The target was a putative pterin-4-alpha-carbinolamine dehydratase from a Candidatus Woesearchaeota archaeon.

Target sequence: MMEHLSIKEIHDRLAELEGWEMHGSEIVKDFEFEDSKKAIEFANKVAEEAERQHHHPSINIRYNKVMITLTTHDANGLTYMDFKLARVIEQLV

Starting antibody Fv, numbered sequentially along each chain: VH: QVQLVQSGAEVKKPGASVKVSCKASGYTITKHEINWMRQAPGQGLEWMGWIILGFGDATYADKFQGRVTFTLDTSISTAYMELSRLRSDDTAVYYCARLFATAYYETFDYWGQGTLVTVSS VL: DVVMTQSPLSLPVTLGQPASISCRSSQSLLAGKGYTLLHWYLQKPGQSPQLLIYLASKRASGVPDRFSGSGSGTDFTLKISRVEAEDVGVYYCMQSLGVTYTFGQGTKLEIK

The predicted pose of the binder on its target:
């Protein structure tokens, strides 16, 4: 069973990221694009990386906006893998 | 002081398996990925994949998918790489390395000393 | 996969002279926030690789300032302004885009 990160560890990792917020046991970021085509392209790239890492975010698409939510259900909180995927997602913007 | 110490050299026949160990000290092994690379004689470095504790799967490079397995024993702070169905072109020095990561980039900051695996008939 | 191509593969150099190594990637290594995910490692004879340059141009701790890196996008260069005997070894570029990592073929620098 994978253990979730401590509050200090989460805070330290969030301090390196821009625009990600902790909501309960999850981290969330809204991404905005110039049109819906770009938003869908981004969401597809995120899904491809999630398959590669075997770790999947919640992806919510509304027009030109994509909300990404990360958590690790098996750990009941945030783990290293949530932040690893967040880092890769930031590379795709 | 971060240190990665690998098991000793091995000689294997084609078709056999090899398991290389990588003992970590000086940091919490569950908080950093261990990556595995190899280097055939006179050739360059080749990335094989990574593992982190408690996650369902390791990630393997496509070339090694199905032949390599990474495991971790946290009680002795040791990572393992097992390569099966060995061929002569698997002769190489195998390295473990710790991933250093920030929000934006990753590098390998500490490497084991390498383990020579020789596959010969 | 991102293919990394180095040239030259063999680089004999006279002590005290400059050296230059090229690395080219099959796709752009410019990530979000302007980071260039290209790194250089040096493997001295009989040793494990060690980080030399990260983010295309930043020197790792303890690396002399005679080493410099440059480039963006797909074309990158490592330069040594004055080669010393301790610089002998194999130089690798590596990309860290995503979660898969690939190295160039290596450039063997040796004193002629």
């Amino acid at each position: 069973m994978m253990e979730h990160l401590s509050i200090k560890e989460i805070h330290d990792r969030l301090a390196e990221l821009e625009g990600w917020e902790m909501h309960g046991s999850e981290i969330v970021k809204d991404f905005e694009f110039e049109d819906s085509k770009k938003a869908i392209e981004f969401a597809n790239k995120v899904a491809e990386e999630a398959e590669r890492q075997h770790h999947h975010p919640s992806i919510n698409i509304r027009y030109n906006k994509v909300m990404i939510t990360l958590t690790t259900h098996d750990a009941n909180g945030l783990t290293y893998m949530d932040f690893k995927l967040a880092r890769v997602i930031e590379q795709l913007v | 002081q971060v240190q990665l110490v690998q098991s000793g050299a091995e000689v294997k026949k084609p078709g056999a398996s090899v398991k290389v160990s990588c003992k970590a000290s000086g940091y919490t092994i569950t908080k950093h990925e261990i990556n595995w690379m190899r280097q055939a004689p006179g050739q360059g470095l080749e990335w094989m994949g990574w593992i982190i504790l408690g996650f369902g799967d390791a990630t393997y490079a496509d070339k090694f998918q199905g032949r390599v397995t990474f495991t971790l024993d946290t009680s002795i702070s040791t990572a393992y790489m097992e390569l099966s169905r060995l061929r002569s072109d698997d002769t190489a020095v195998y390295y473990c390395a710790r991933l250093f990561a920030t929000a934006y980039y990753e590098t390998f900051d500490y490497w084991g000393q390498g383990t020579l695996v020789t596959v010969s008939s | 996969d991102v293919v990394m191509t180095q040239s030259p593969l063999s680089l004999p150099v006279t002590l005290g002279q400059p050296a230059s190594i090229s690395c080219r990637s099959s796709q752009s290594l410019l990530a979000g926030k302007g980071y260039t995910l290209l790194h250089w490692y040096l493997q001295k004879p009989g040793q494990s690789p060690q980080l030399l340059i990260y983010l295309a141009s930043k020197r790792a701790s303890g690396v002399p300032d005679r080493f410099s890196g440059s480039g963006s996008g797909t074309d990158f260069t490592l330069k040594i302004s004055r080669v010393e005997a301790e610089d002998v070894g194999v130089y690798y570029c590596m990309q860290s885009l995503g979660v898969t990592y690939t190295f160039g073929q290596g450039t063997k620098l040796e004193i002629k």

Every structure and binding outcome here was predicted, and none was measured.

In the first step, the heavy-chain p.Tyr104Arg/light-chain p.Ala31Gly variant was predicted to recognize the target less well than its parent, the starting design. Heavy-chain Tyr104 in CDR-H3 had hydrogen-bonded to the backbone of target Glu16, and light-chain Ala31 in CDR-L1 had rested against target Gln91. The variant could not be placed reliably, so losing either the phenol or the methyl group may have been responsible.

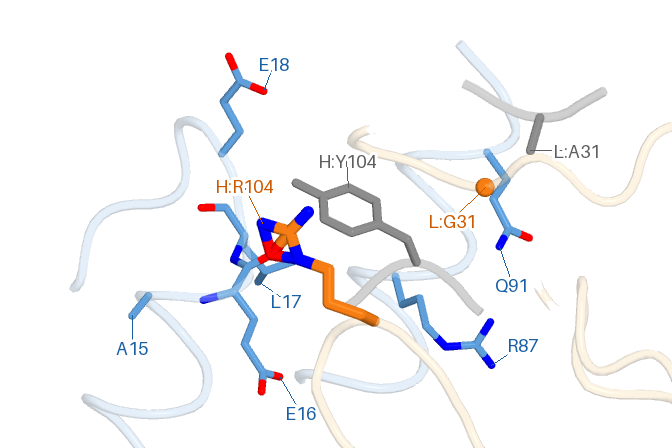
Heavy-chain p.Tyr104Arg/light-chain p.Ala31Gly, with old side chains in gray, new ones in orange and target residues, including Glu16 and Gln91, in blue. The close-ups each come from a single predicted structure, whose polar contacts are dashed; only those that persist from model to model count as bonds in the text.

Modeling suggested that, upon light-chain p.Leu97Phe, the binder gained affinity. This CDR-L3 leucine had only grazed target Gln91, whereas phenylalanine packed against it, probably because the broad ring offered the glutamine more surface. This variant became the parent.

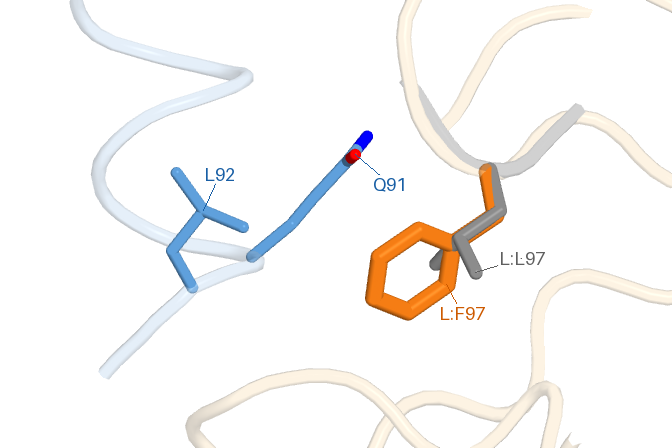
Light-chain p.Leu97Phe beside target Gln91 and Leu92.

When heavy-chain p.Phe55Met/light-chain p.Leu37Val was applied, binding was expected to persist about unchanged. In CDR-H2, methionine kept the phenylalanine's contacts with target Met2 and Met81 but not Thr72, while the shorter CDR-L1 valine almost lost touch with target Gln91. Heavy-chain Lys31 gained packing against target Glu9, and light-chain Tyr101 a hydrogen bond to target Lys84, perhaps offsetting the losses. The parent was kept.

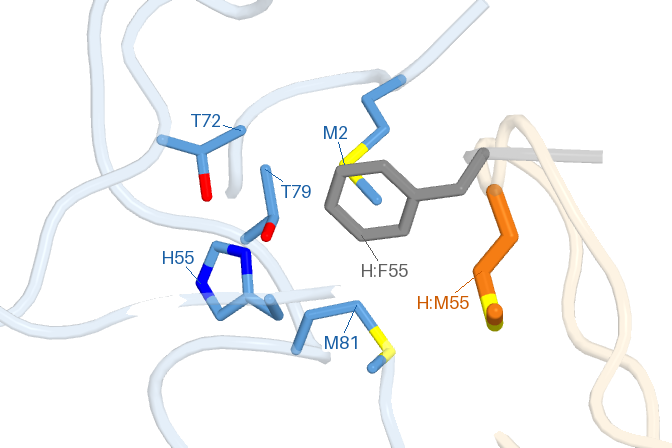
Heavy-chain p.Phe55Met near target Met2, Thr72 and Met81.

In the heavy-chain p.Glu33Ile/p.Ile52Ala variant, predicted recognition was far poorer than in the parent. Glu33 of CDR-H1 had formed a salt bridge with target Lys84 and lain against both it and Tyr80, a ring that Ile52 of CDR-H2 also contacted. No dependable complex emerged. Removing the charge and trimming the hydrophobic side chain plausibly dismantled this patch, though the two effects could not be separated.

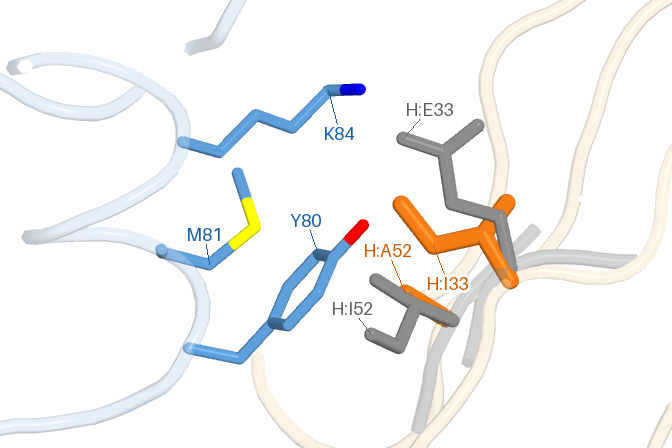
Heavy-chain p.Glu33Ile/p.Ile52Ala, laid onto the parent's pose, with target Tyr80, Met81 and Lys84.

Modeling indicated that the binder roughly retained its affinity upon heavy-chain p.Gly54Asn. The CDR-H2 glycine had brushed target Met2, and the asparagine found no lasting partner, suggesting room for a side chain but little for it to do. Heavy-chain Glu33 lost its packing against target Lys84. The mutation was not carried forward.

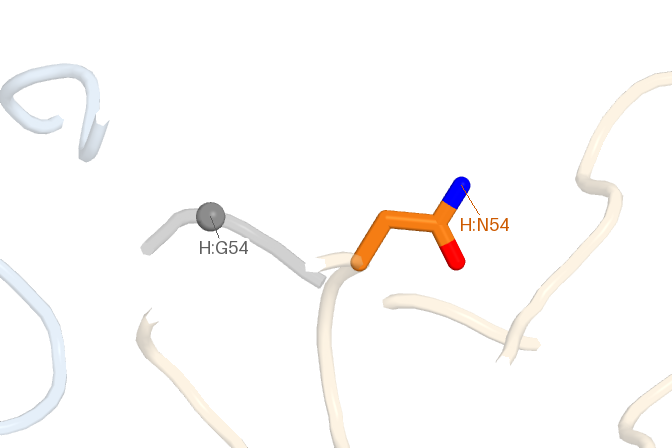
Heavy-chain p.Gly54Asn, with the parent laid onto the new pose.

With heavy-chain p.Ile52Ala/p.Tyr104Phe applied, binding was expected to weaken greatly. The mutations shortened the side chain that had met target Tyr80 and removed the hydroxyl that had bonded to the backbone of target Glu16, leaving the binding mode uncertain. Both variants carrying heavy-chain Ala52 had fared very badly, which cast suspicion on it, but each included a second mutation.

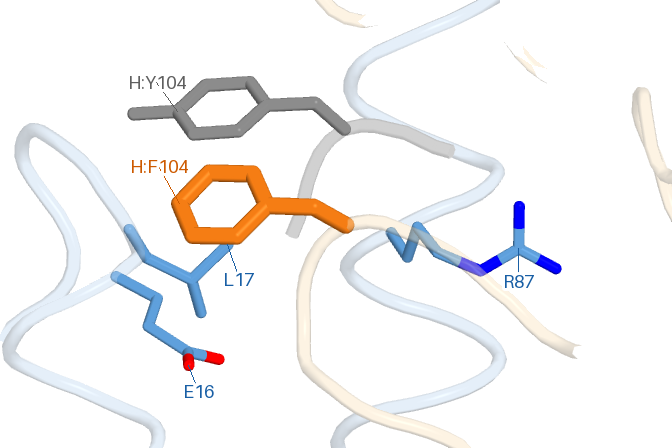
Heavy-chain p.Tyr104Phe with target Glu16, Leu17 and Arg87.

In the heavy-chain p.Leu99Phe variant, computed recognition fell far below the parent's. This CDR-H3 leucine had made only glancing contact with target Tyr80 and Lys84, yet with phenylalanine the antibody had no convincing position on the target. My inference is that the space was too tight for a rigid ring, since light contact need not mean spare room.

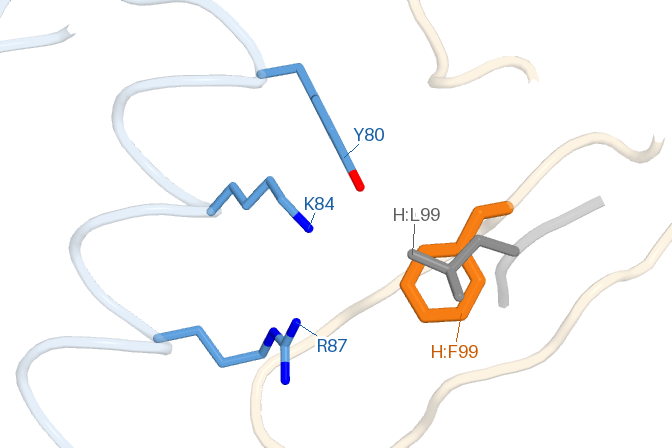
Heavy-chain p.Leu99Phe with target Tyr80, Lys84 and Arg87.

Upon heavy-chain p.Gly56Asp, modeling suggested that the binder kept about the same affinity. Neither residue engaged the target steadily from this CDR-H2 position, which may explain why the charge was tolerated, although heavy-chain Glu33 again stopped packing against target Lys84. The parent remained in place.

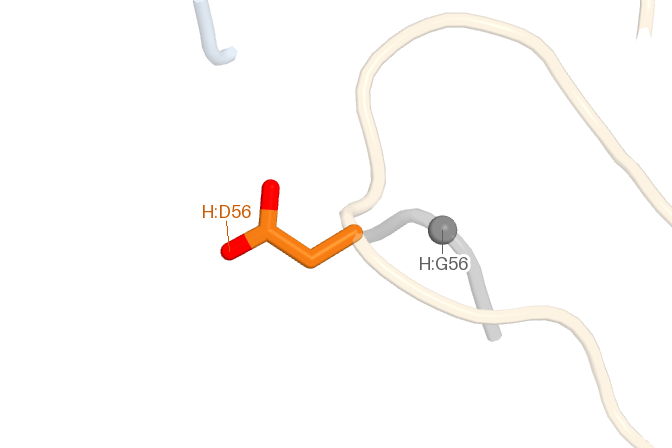
The site of heavy-chain p.Gly56Asp.

When light-chain p.Gly32Ser/p.Val99Pro was introduced, the hold on the target was predicted to weaken sharply. Gly32 of CDR-L1 had shared a backbone-to-backbone hydrogen bond with target Gln91, and Val99 of CDR-L3 had leaned on target Gln53 and Lys84. The variant gave no trustworthy arrangement. Replacing glycine and introducing proline both restrict a backbone, so either loop might have been distorted.

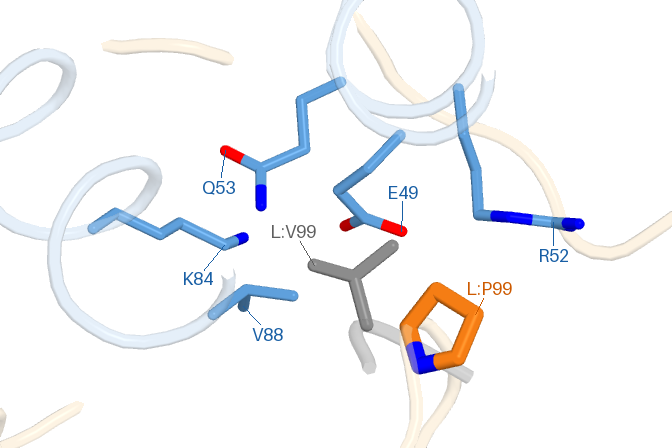
Light-chain p.Val99Pro near target Gln53, Lys84 and Val88.

In the heavy-chain p.Thr107Tyr variant, predicted recognition was greatly improved over the parent. Neither residue made steady contact with the target, but their CDR-H3 neighbors changed: the Tyr104 backbone and Glu106 both gained hydrogen bonds to target Gln91. Meanwhile, heavy-chain Glu33 and Glu106 lost packing against target Lys84 and Arg87, respectively. The tyrosine probably acted indirectly, bracing the loop in a shape suited to Gln91. This variant became the parent.

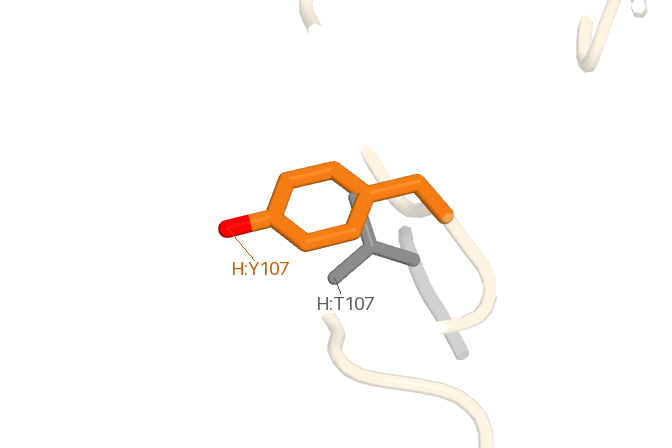
The site of heavy-chain p.Thr107Tyr.

Modeling suggested that, upon heavy-chain p.Asp57Val/p.Tyr105Gln, the binder lost much of its affinity. In CDR-H2, valine reached target His54 where aspartate had lacked a steady partner. In CDR-H3, glutamine hydrogen-bonded to target Glu16 where tyrosine had skimmed Arg87 and Gln91. Heavy-chain Lys31 and Ile52 gained packing against target Glu3 and Met81, respectively, and heavy-chain Glu106 a salt bridge to target Lys84. However, heavy-chain Trp50 left target Met81, and the newly acquired bonds to target Gln91 disappeared. Those losses apparently outweighed all the gains.

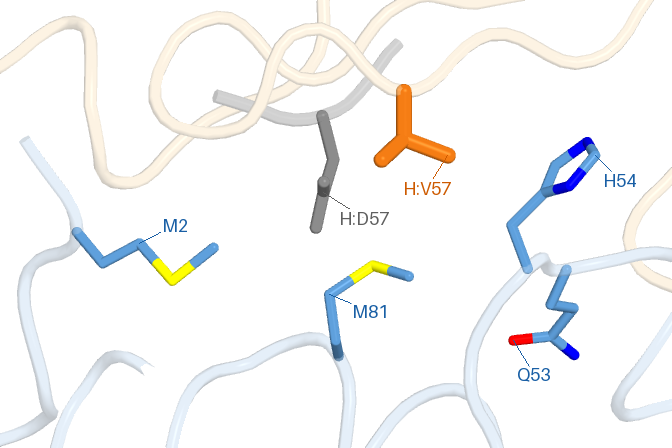
Heavy-chain p.Asp57Val with target Met2, Gln53, His54 and Met81.

When light-chain p.Lys33Asn was applied, binding was expected to weaken. The CDR-L1 lysine had lain along target Glu18 and formed a salt bridge with it, despite the like charge of target Lys29 nearby. Asparagine instead met target Glu90 through packing and a hydrogen bond between backbones. The charge pair seemed worth more than these contacts and any relief from repulsion.

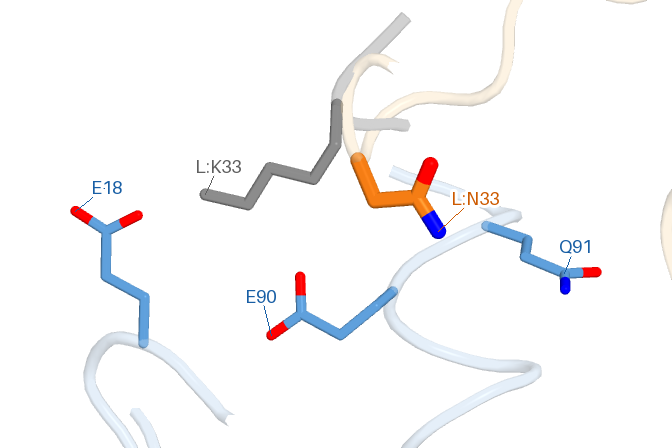
Light-chain p.Lys33Asn with target Glu18, Glu90 and Gln91.

In the heavy-chain p.Gly56Asp/p.Tyr105Trp variant, modeled recognition surpassed the parent's. The aspartate just reached target Met1, where glycine had made no steady contact, and the tryptophan skimmed target Arg87 and Gln91 as tyrosine had. Heavy-chain Lys31 lost its salt bridge to target Glu9, so the contacts did not explain the gain. The aspartate's earlier neutrality hinted at the tryptophan, but that had been in a different parent. Both mutations were carried forward.

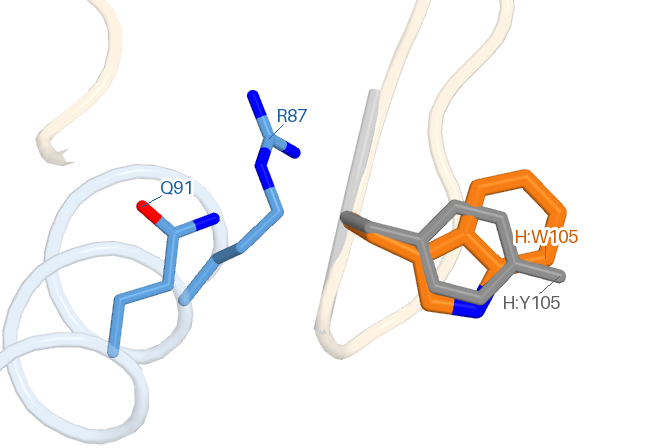
Heavy-chain p.Tyr105Trp beside target Arg87 and Gln91.

Modeling pointed to a large loss of affinity upon light-chain p.Val99Pro alone. In this parent the valine had sat against target Val88, and with proline no reliable complex was found. Proline was thus sufficient to do the damage, perhaps because its ring and missing amide hydrogen reshaped CDR-L3. The effect of its earlier companion, light-chain p.Gly32Ser, remained unknown.

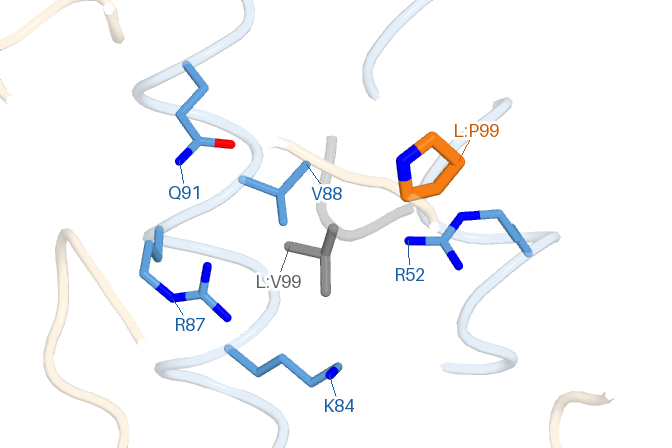
Light-chain p.Val99Pro near target Lys84, Val88 and Gln91.

With heavy-chain p.Ala58Thr applied, binding was predicted to weaken. Neither residue held a contact with the target from this CDR-H2 position, and new packing between heavy-chain Ile52 and target Met81 did not account for the decline. The parent was retained.

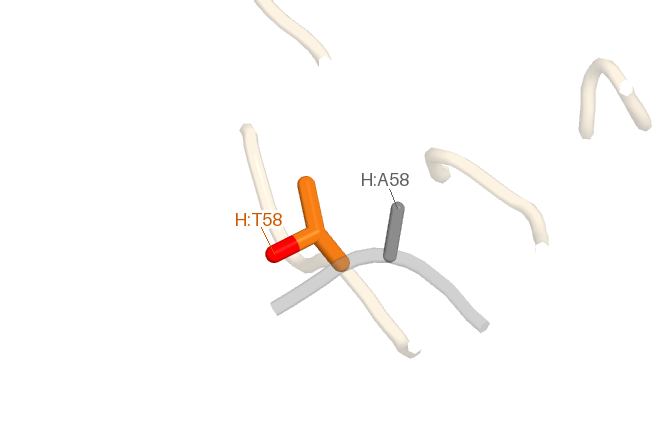
The site of heavy-chain p.Ala58Thr.

The best design of the series carried heavy-chain p.Gly56Asp/p.Tyr105Trp/p.Thr107Tyr and light-chain p.Leu97Phe, and ranked far above the start in predicted binding.

Its sequence was: VH: QVQLVQSGAEVKKPGASVKVSCKASGYTITKHEINWMRQAPGQGLEWMGWIILGFDDATYADKFQGRVTFTLDTSISTAYMELSRLRSDDTAVYYCARLFATAYWEYFDYWGQGTLVTVSS VL: DVVMTQSPLSLPVTLGQPASISCRSSQSLLAGKGYTLLHWYLQKPGQSPQLLIYLASKRASGVPDRFSGSGSGTDFTLKISRVEAEDVGVYYCMQSFGVTYTFGQGTKLEIK

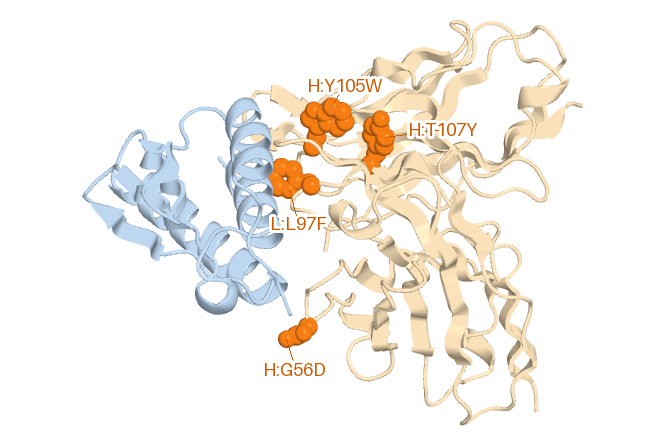
The whole final complex, with the target in pale blue, the binder in pale orange and side chains differing from the start as orange spheres.

Overall, the predictions favored a binder that surrounded Gln91 on the target helix. That meant hydrogen bonds from heavy-chain Glu106 and the backbones of heavy-chain Tyr104 and light-chain Gly32 and Gly98, with nonpolar packing from light-chain Ala31 and Leu37. Target Lys84 and Arg87 were met by acids at heavy-chain 33 and 106, and target Met2, Tyr80 and Met81 by large hydrophobic residues at heavy-chain 50, 52 and 55. Target Glu16 to Glu18 were held by heavy-chain Ala103 and Tyr104 and a positive charge at light-chain 33, while light-chain Val99 covered target Val88.

The predictions also favored aromatic residues at heavy-chain 107 and light-chain 97, and possibly heavy-chain 105. They argued against phenylalanine at heavy-chain 99, threonine at heavy-chain 58, proline at light-chain 99 and trading light-chain Lys33 for asparagine. On the weaker evidence of paired mutations, they favored leaving heavy-chain Glu33, Ile52 and Tyr104 intact.